# Designing an antibody Fv against a Dyadobacter plasmid-derived single-stranded DNA-binding protein

Target: MQNLTIIGNLGDDAKQVDLKDWKPFLAFSVACTRKNKAGESLTQWYNCRTSNLALLEHLTKGKKLHISGRPDFSTFTDKDGEAKVSVNISVDRIDLI

Starting Fv, numbered sequentially along each chain: VH: EVQLVESGGGLVQPGGSLRLSCAASGYTFTDYPIHWVRQAPGKGLEWIGGINLERGRIIFSPKFKGRFTISADTSKNTAYLQMNSLRAEDTAVYYCAREEGEGSFAYWGQGTLVTVSS VL: DIQMTQSPSSLSASVGDRVTITCRASSSVYLLDVHWYQQKPGKAPKLLIYSYNTLASGVPSRFSGSRSGTDFTLTISSLQPEDFATYYCQQSLFGLTFGQGTKVEIK

Modelled complex:
Amino acid sequence: MQNLTIIGNLGDDAKQVDLKDWKPFLAFSVACTRKNKAGESLTQWYNCRTSNLALLEHLTKGKKLHISGRPDFSTFTDKDGEAKVSVNISVDRIDLI
Amino acid sequence: EVQLVESGGGLVQPGGSLRLSCAASGYTFTDYPIHWVRQAPGKGLEWIGGINLERGRIIFSPKFKGRFTISADTSKNTAYLQMNSLRAEDTAVYYCAREEGEGSFAYWGQGTLVTVSS
Amino acid sequence: DIQMTQSPSSLSASVGDRVTITCRASSSVYLLDVHWYQQKPGKAPKLLIYSYNTLASGVPSRFSGSRSGTDFTLTISSLQPEDFATYYCQQSLFGLTFGQGTKVEIK
């Protein structure tokens, strides 16, 4: 069993995905920002999805969320050719703060 | 062999209606979604919508909601596109295509031309 | 809401040339994926590549696809006479949208 819990802000409005297996869900990204000892802001992005379609009108840009769910990690190549890790969460619980 | 054949195109007046058919053969009709895609003369491809009988769902591009409807008759292995309130900009070749998964289309019909003109 | 901007809109090339066509998504959503089609005049589109880098059945190995961030690329390693056509990218995550097309013409 794996669980990841985060508190962060929506980067943009959630969007409904309809055509992936024709099973609708909402997709959105959450930013968690901290500062290092040098005072620089460090942002970690989490790619989230929820089957609770009723949240669409409530999951709007900038909203602060408490999220828990099952993580999945995947790799992609960025625009500079570097391998990166995508942190994905299948949401079990969302609370708007 | 998998085949899709569109029919029902032709000349229609502005404000008129037309129903296109997509007759499918060579596979189990209900196992794969059918989509409608159009192409105006000299222009690119434009997705209209699709039907997934297995999931019982119909999905449209927002541009076409309200004017176009999609249906199917499983006894005839045929999907339909009903087009209402037609306009000159609806002039196009209309294709049906079978979705193979994740929205990819490996099988297409030959297309049927719809001309909306006075 | 994802726009797919395809470049170039047209190009002229000779047989044997390496051709690269780029499709850029307006947003970098982690689930985003792209398919590629070839279309010749008067014919329906033909699927070349699905899931950004998987060749469809019967497609020659000179075709390949790749992804870098929001940029998806179709490459023809050595252009053949039958490859003069229009090419479209397509995404299907948020609705279904095609790029505007890239016409590959004889130089």
């Amino acid at each position: 069993m794996q669980n990841l819990t985060i508190i962060g802000n929506l980067g943009d409005d959630a969007k409904q995905v309809d055509l992936k297996d024709w099973k609708p869900f909402l997709a959105f990204s959450v930013a968690c920002t901290r500062k290092n000892k040098a005072g620089e802001s460090l942002t970690q992005w989490y790619n989230c999805r929820t089957s609770n379609l009723a949240l669409l009108e409530h999951l709007t840009k900038g909203k602060k969320l408490h999220i828990s769910g099952r993580p999945d990690f995947s790799t992609f190549t960025d625009k500079d050719g570097e391998a990166k890790v995508s942190v994905n969460i299948s949401v079990d619980r969302i609370d708007l703060i | 062999e998998v085949q899709l054949v569109e029919s029902g195109g032709g000349l229609v007046q502005p404000g008129g209606s037309l129903r296109l058919s997509c007759a499918a053969s060579g596979y189990t009709f209900t196992d794969y979604p059918i989509h409608w895609v159009r192409q105006a003369p000299g222009k690119g491809l434009e997705w209209i919508g699709g039907i997934n009988l297995e999931r019982g769902r119909i999905i449209f591009s927002p541009k076409f909601k309200g004017r176009f409807t999609i249906s199917a008759d499983t006894s005839k292995n045929t999907a339909y596109l009903q087009m209402n309130s037609l306009r000159a900009e609806d002039t196009a070749v209309y294709y049906c295509a079978r979705e193979e998964g994740e929205g990819s289309f490996a099988y297409w019909g030959q297309g049927t031309l719809v001309t909306v003109s006075s | 809401d994802i726009q797919m901007t395809q470049s170039p809109s047209s190009l002229s090339a000779s047989v044997g040339d390496r051709v690269t066509i780029t499709c850029r998504a307006s947003s970098s959503v982690y689930l985003l994926d792209v398919h590629w089609y070839q279309q010749k005049p008067g014919k329906a589109p033909k699927l070349l590549i699905y899931s950004y880098n998987t060749l469809a059945s019967g497609v020659p190995s000179r075709f390949s696809g790749s992804r870098s961030g929001t940029d998806f690329t179709l490459t023809i390693s050595s252009l053949q006479p039958e490859d003069f056509a229009t090419y479209y990218c397509q995404q299907s995550l948020f609705g279904l949208t095609f790029g505007q097309g890239t016409k590959v013409e004889i130089k």

All structures and binding outcomes here come from computation rather than experiment.

## Step 1

Problem: Heavy Arg55 hydrogen-bonds to the target's Asp21 backbone and touches Trp22 and the like-charged Lys23. Heavy Arg57 rests on target Trp22 and Pro24. What do Arg55Lys and Arg57Ile do together?

Solution: The variant ranks worse and cannot be placed reliably. Losing the broad, flat arginine tips may loosen the hold around target Trp22, though neither replacement is isolated.

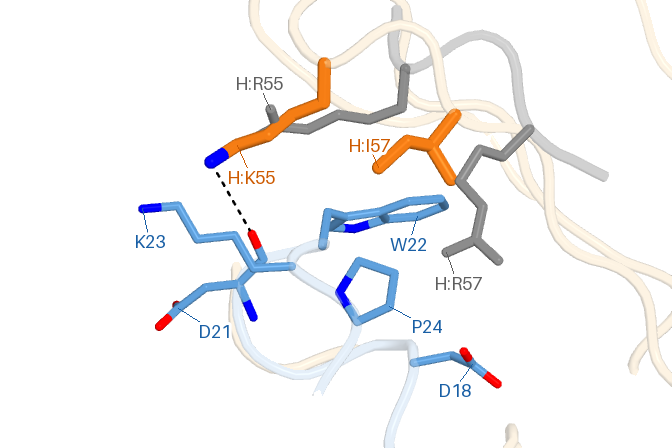
Heavy Arg55Lys and Arg57Ile near target Asp21, Trp22 and Pro24, with old side chains gray, new ones orange and target residues blue. These views use one predicted model apiece and draw its polar contacts as dashes; some don't hold up in repeat predictions, and the text doesn't count them.

## Step 2

Problem: Heavy Gly50 only grazes target Trp22. How does Gly50Gln fare?

Solution: The modelled interface deteriorates sharply, leaving the pose uncertain. There is probably too little room for glutamine beside the tryptophan.

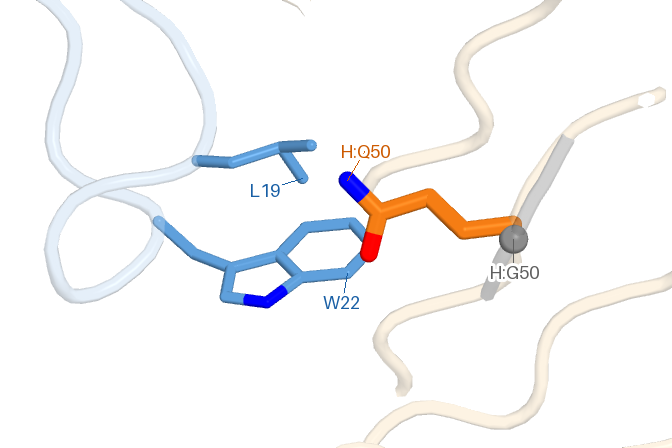
Heavy Gly50Gln near target Leu19 and Trp22, overlaid on the earlier design's pose.

## Step 3

Problem: Heavy Pro33 lies against target Trp22, and heavy Glu102 forms a salt bridge with target Lys20, close to the like-charged Asp21. What follows from Pro33His with Glu102Gln?

Solution: Predicted binding is weaker, and no dependable pose emerges. Histidine may crowd the tryptophan, but the two replacements cannot be judged separately.

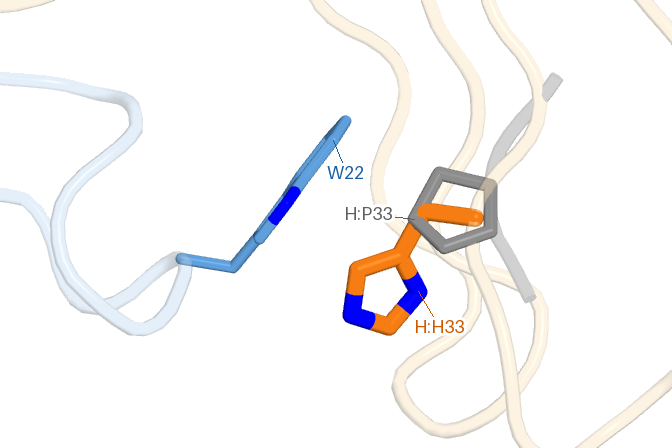
Heavy Pro33His beside target Trp22.

## Step 4

Problem: Light Val29 makes no consistent contact with the target. Does Val29Asn matter?

Solution: It brings a large predicted gain and becomes the best design so far. Asn29 just brushes target Ala27, and heavy Trp47 now touches target Leu19. These contacts do little to explain so large a change.

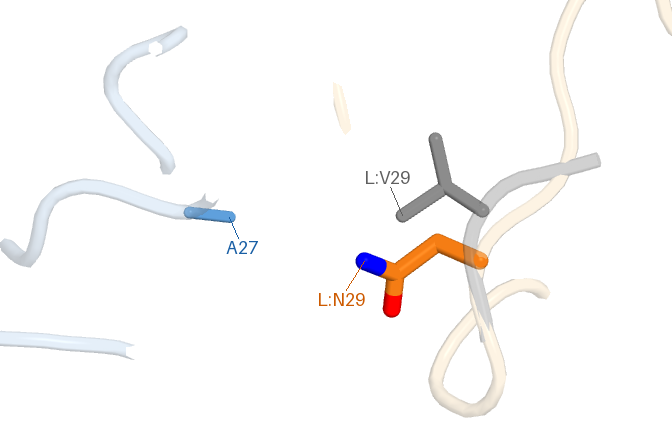
Light Val29Asn near target Ala27.

## Step 5

Problem: Heavy Ile59 touches target Asp18, Leu19 and Trp22, while light Phe94 covers target Lys15, Val17 and Ala27. What do heavy Ile59Leu and light Phe94Glu do?

Solution: The modelled interface improves, and both replacements carry forward. Leu59 keeps the same partners, and Glu94 hydrogen-bonds to the target's Gln16 backbone. Light Asn29 now touches target Lys15 and bonds to the Ala27 backbone, while heavy Arg55 gains a salt bridge with target Asp21. Heavy Trp47 leaves target Leu19. Better polar pairing may be the reason, but neither replacement can take sole credit.

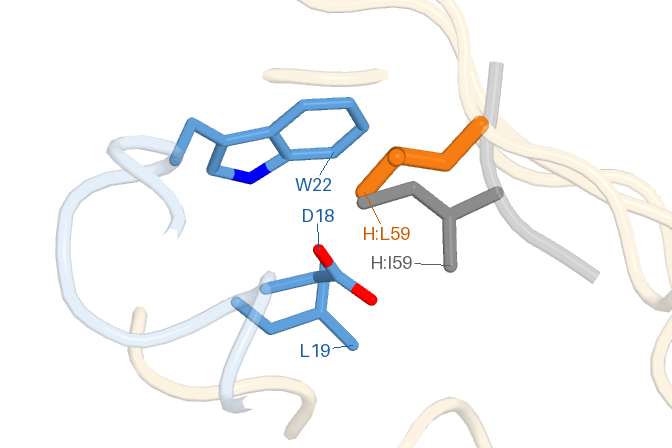
Heavy Ile59Leu beside target Asp18, Leu19 and Trp22.

## Step 6

Problem: Heavy Ile51 is marginally in contact with target Trp22, to which heavy Glu99 hydrogen-bonds. How do Ile51Leu and Glu99Met fare?

Solution: Predicted binding is much weaker, with no trustworthy pose. Methionine is a poor substitute for a carboxylate as a hydrogen-bond acceptor, a plausible cause, although Leu51 may contribute.

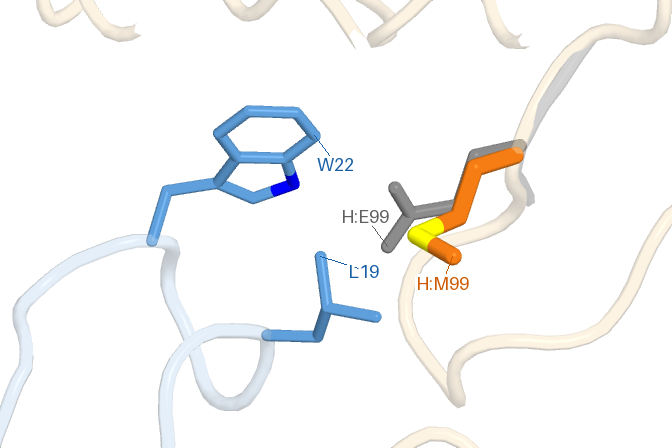
Heavy Glu99Met near target Leu19 and Trp22, overlaid on the earlier design's pose.

## Step 7

Problem: Heavy Asn52 touches target Trp22, and heavy Glu102 pairs with target Lys20. What happens with Asn52Ser and Glu102Tyr?

Solution: The ranking is essentially unchanged, so neither is kept. Ser52 still touches the tryptophan, and Tyr102 lies against target Leu19 and Lys20. Its ring may offset the lost salt bridges, from position 102 to target Lys20 and from heavy Arg55 to target Asp21.

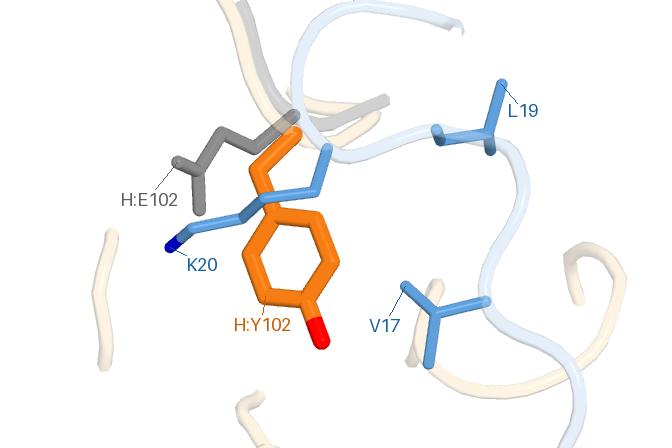
Heavy Glu102Tyr near target Val17, Leu19 and Lys20.

## Step 8

Problem: Heavy Glu102 both leans on target Lys20 and pairs with its charge. What does Glu102Tyr do alone?

Solution: Predicted binding stays about level, and the best design so far stands. Tyr102 still touches the lysine, while heavy Arg55 again loses its salt bridge and light Leu93 leaves target Val17. A ring along the lysine's hydrocarbon chain apparently serves about as well as an opposite charge.

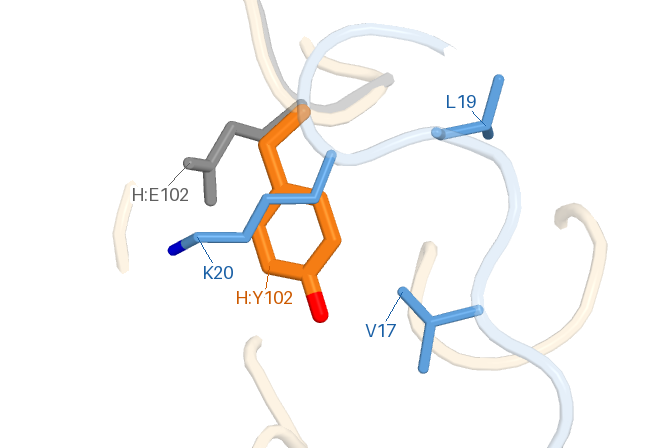
Heavy Glu102Tyr with target Val17, Leu19 and Lys20.

## Step 9

Problem: Light Ser28 hydrogen-bonds to target Asp12. Light Tyr30 touches target Ala27, Phe28, Asn47 and Cys48, and bonds to the Cys48 backbone. What is the effect of Ser28His with Tyr30Leu?

Solution: A large predicted loss follows, and the binder finds no clear placement. Both hydroxyls and the tyrosine ring are gone, which probably removes an anchor on the target's strands; each replacement's share is unknown.

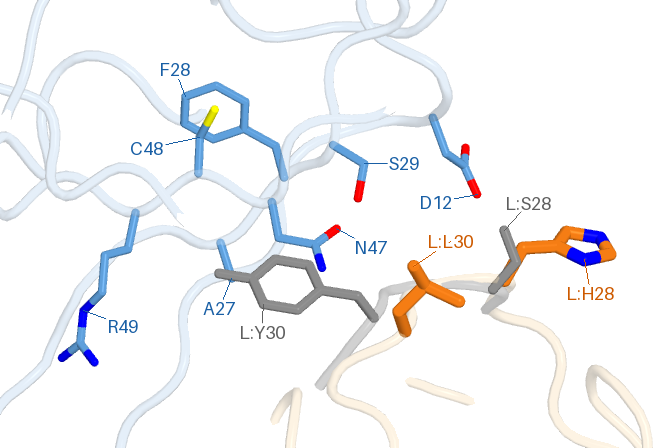
Light Ser28His and Tyr30Leu near target Asp12, Ala27, Asn47 and Cys48, overlaid on the earlier design's pose.

## Step 10

Problem: Heavy Arg55 holds target Asp21 by a salt bridge and a backbone hydrogen bond. Heavy Arg57 bonds to the target's Trp22 backbone and touches Pro24. How do Arg55His and Arg57Trp compare?

Solution: This pair ranks worse. His55 has no lasting target contact, and Trp57 touches target Trp22 and Lys23 without the backbone bond. A new bond from light Ser27 to target Lys15 seems not to compensate. As in step 1, the arginines' reach and hydrogen bonding look useful.

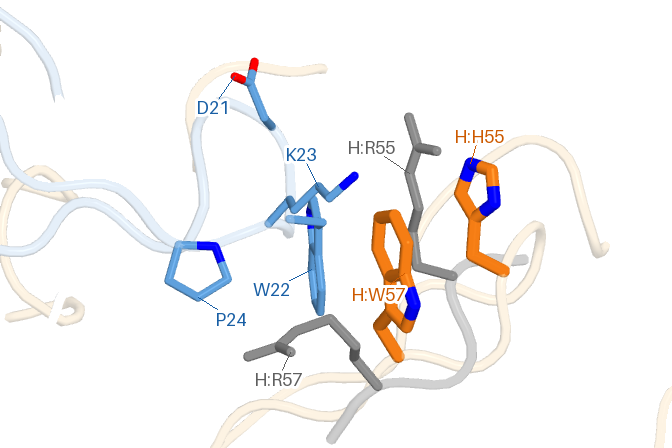
Heavy Arg55His and Arg57Trp near target Asp21, Trp22, Lys23 and Pro24.

## Step 11

Problem: Light Leu93 sits against target Lys15 and Val17. What does Leu93Tyr do?

Solution: It is predicted to diminish binding. Tyr93 keeps both partners, but light Asn29, Tyr30 and Leu31 lose touch with target Lys15, Phe28 and Ala27, respectively. The larger ring may nudge the neighbouring CDR-L1 loop out of place.

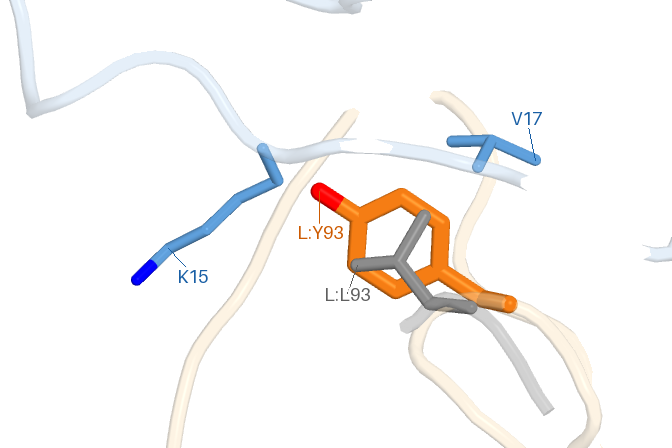
Light Leu93Tyr beside target Lys15 and Val17.

## Step 12

Problem: Heavy Asn52 touches target Trp22, and light Glu94 bonds to the target's Gln16 backbone. What comes of heavy Asn52Arg with light Glu94Asp?

Solution: The ranking holds steady, and neither is adopted. Arg52 stays on the tryptophan and adds a salt bridge and backbone bond to target Asp21. The shorter Asp94 loses its backbone bond and touches target Lys15, which light Leu93 leaves. Gains and losses may cancel.

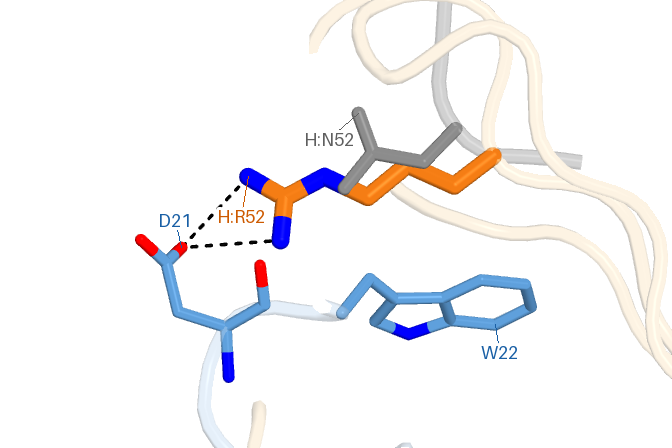
Heavy Asn52Arg beside target Asp21 and Trp22.

## Step 13

Problem: Heavy Arg57 bonds to the target's Trp22 backbone and touches Pro24. Light Asn29 bonds to the target's Ala27 backbone and touches Lys15. How do heavy Arg57Ile and light Asn29Leu fare?

Solution: The modelled interface deteriorates greatly. Ile57 touches only target Trp22, Leu29 lies against target Lys15, Ala27 and Phe28, and heavy Arg55 loses its salt bridge. Neither new side chain can hydrogen-bond, and nonpolar contact seems a poor exchange, though their effects are not separated.

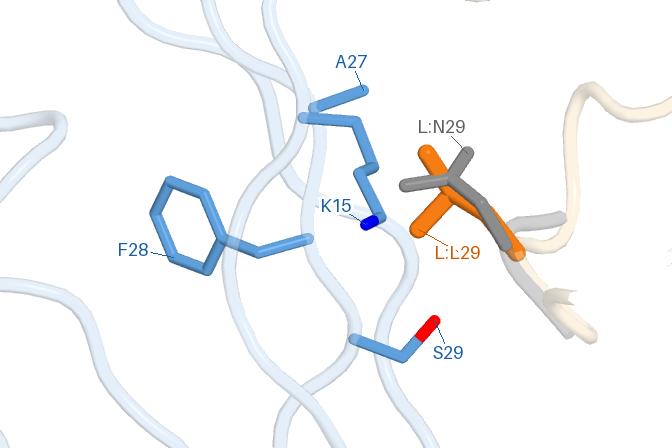
Light Asn29Leu near target Lys15, Ala27 and Phe28.

## Step 14

Problem: Light Asn29 and Tyr30 hydrogen-bond to the backbones of target Ala27 and Cys48, respectively. What do Asn29Val and Tyr30Phe do?

Solution: The result is a predicted loss. Both bonds disappear: Val29 touches only target Lys15, and Phe30 keeps target Ala27 and Asn47 but leaves Phe28 and Cys48. The amide and hydroxyl probably help seat this loop, although the tyrosine is never changed alone.

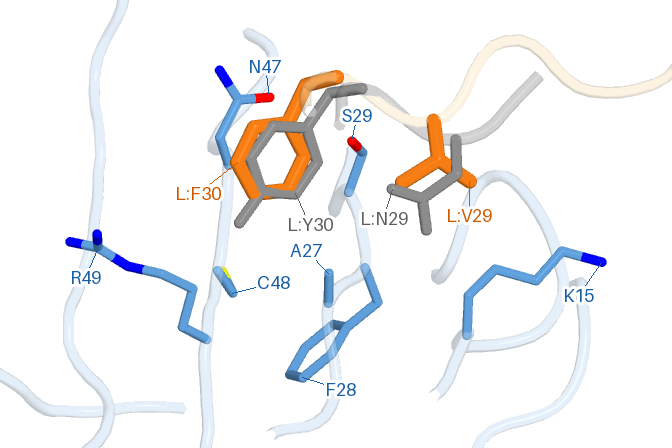
Light Asn29Val and Tyr30Phe near target Lys15, Ala27, Asn47 and Cys48.

## Step 15

Problem: Heavy Glu102 pairs with target Lys20, and light Leu31 touches target Lys20, Phe25 and Ala27. What happens with heavy Glu102Tyr and light Leu31Met?

Solution: Predicted binding is stronger, making this the best design so far. Tyr102 lies against target Val17, Leu19 and Lys20, while Met31 keeps leucine's partners and adds target Val17. Flexible methionine may fill this largely nonpolar patch better. Since Glu102Tyr alone is neutral in step 8, Met31 appears to make the difference, possibly in cooperation with the tyrosine.

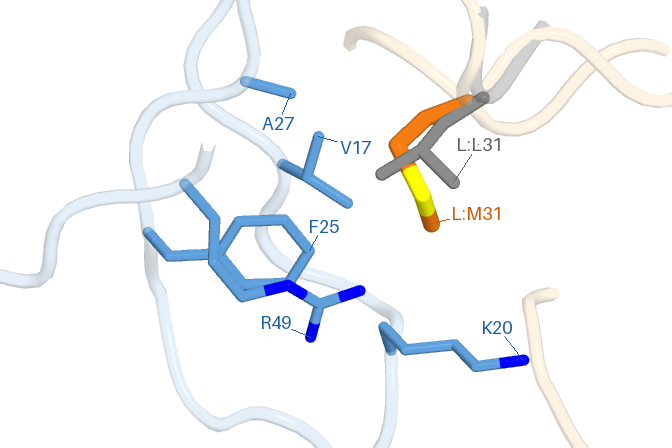
Light Leu31Met among target Val17, Lys20, Phe25 and Ala27.

## Step 16

Problem: Light Asn29 touches target Lys15 and bonds to the target's Ala27 backbone. What does Asn29Val do alone?

Solution: The variant ranks far worse and is set aside. Val29 touches both residues without the hydrogen bond. Light Met31 loses target Val17 and Lys20, and heavy Tyr102 loses target Leu19. In line with steps 4, 13 and 14, asparagine seems to position the loop in a way these nonpolar side chains cannot.

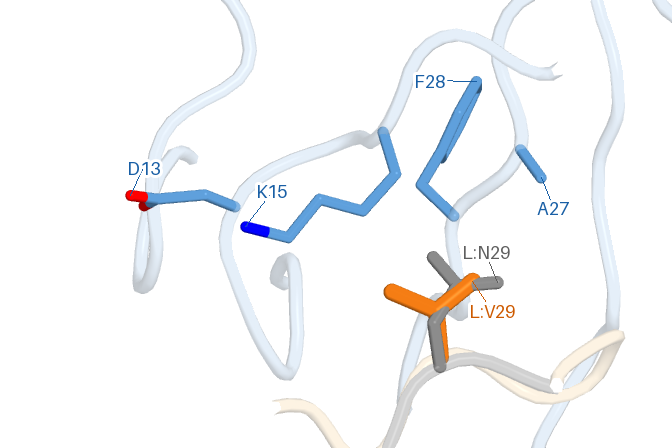
Light Asn29Val near target Lys15 and Ala27.

## The resulting design

The best design overall comes from step 15: VH: EVQLVESGGGLVQPGGSLRLSCAASGYTFTDYPIHWVRQAPGKGLEWIGGINLERGRILFSPKFKGRFTISADTSKNTAYLQMNSLRAEDTAVYYCAREEGYGSFAYWGQGTLVTVSS VL: DIQMTQSPSSLSASVGDRVTITCRASSSNYMLDVHWYQQKPGKAPKLLIYSYNTLASGVPSRFSGSRSGTDFTLTISSLQPEDFATYYCQQSLEGLTFGQGTKVEIK

It carries heavy Ile59Leu and Glu102Tyr with light Val29Asn, Leu31Met and Phe94Glu. It ranks far better than the start, and its interface is predicted with confidence.

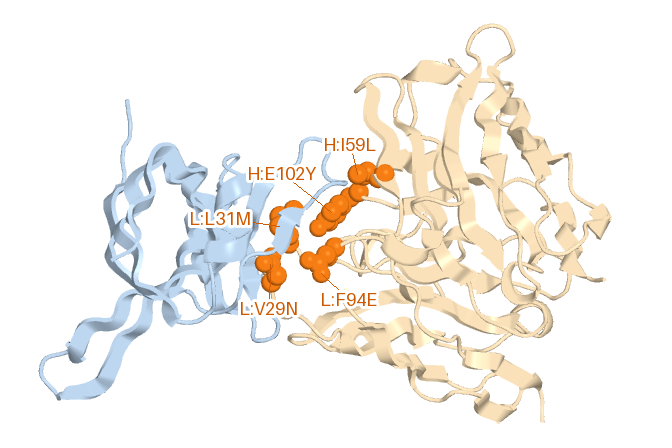
The whole final complex, with the target pale blue, the binder pale orange and side chains that differ from the start as orange spheres.

## What this target wants from a binder

Around the target's Trp22 loop, the predictions favor a close-fitting heavy-chain pocket: Pro33, His35 and Leu59 against the tryptophan, Glu99 hydrogen-bonding to it, Gly50 leaving room, and Arg55 and Arg57 reaching the loop's backbone. Heavy position 52 appears more tolerant. Most of this evidence comes from paired replacements.

Along the target's strands, they favor polar light-chain groups that bond to backbone. Asn29, facing target Ala27, has the clearest support, with Tyr30 reaching target Cys48 beside it. Light Glu94 supplies a negative charge that pairs with target Lys15 in the final model.

Over target Val17, Leu19, Lys20 and Phe25, they favor nonpolar cover from light Met31 together with heavy Tyr102, with light Leu96 against target Leu19.

The predictions argue against glutamine at heavy 50, tyrosine at light 93, replacing both heavy-chain arginines at 55 and 57, and trading hydrogen-bonding side chains at light 29 and 30 or heavy 99 for nonpolar ones.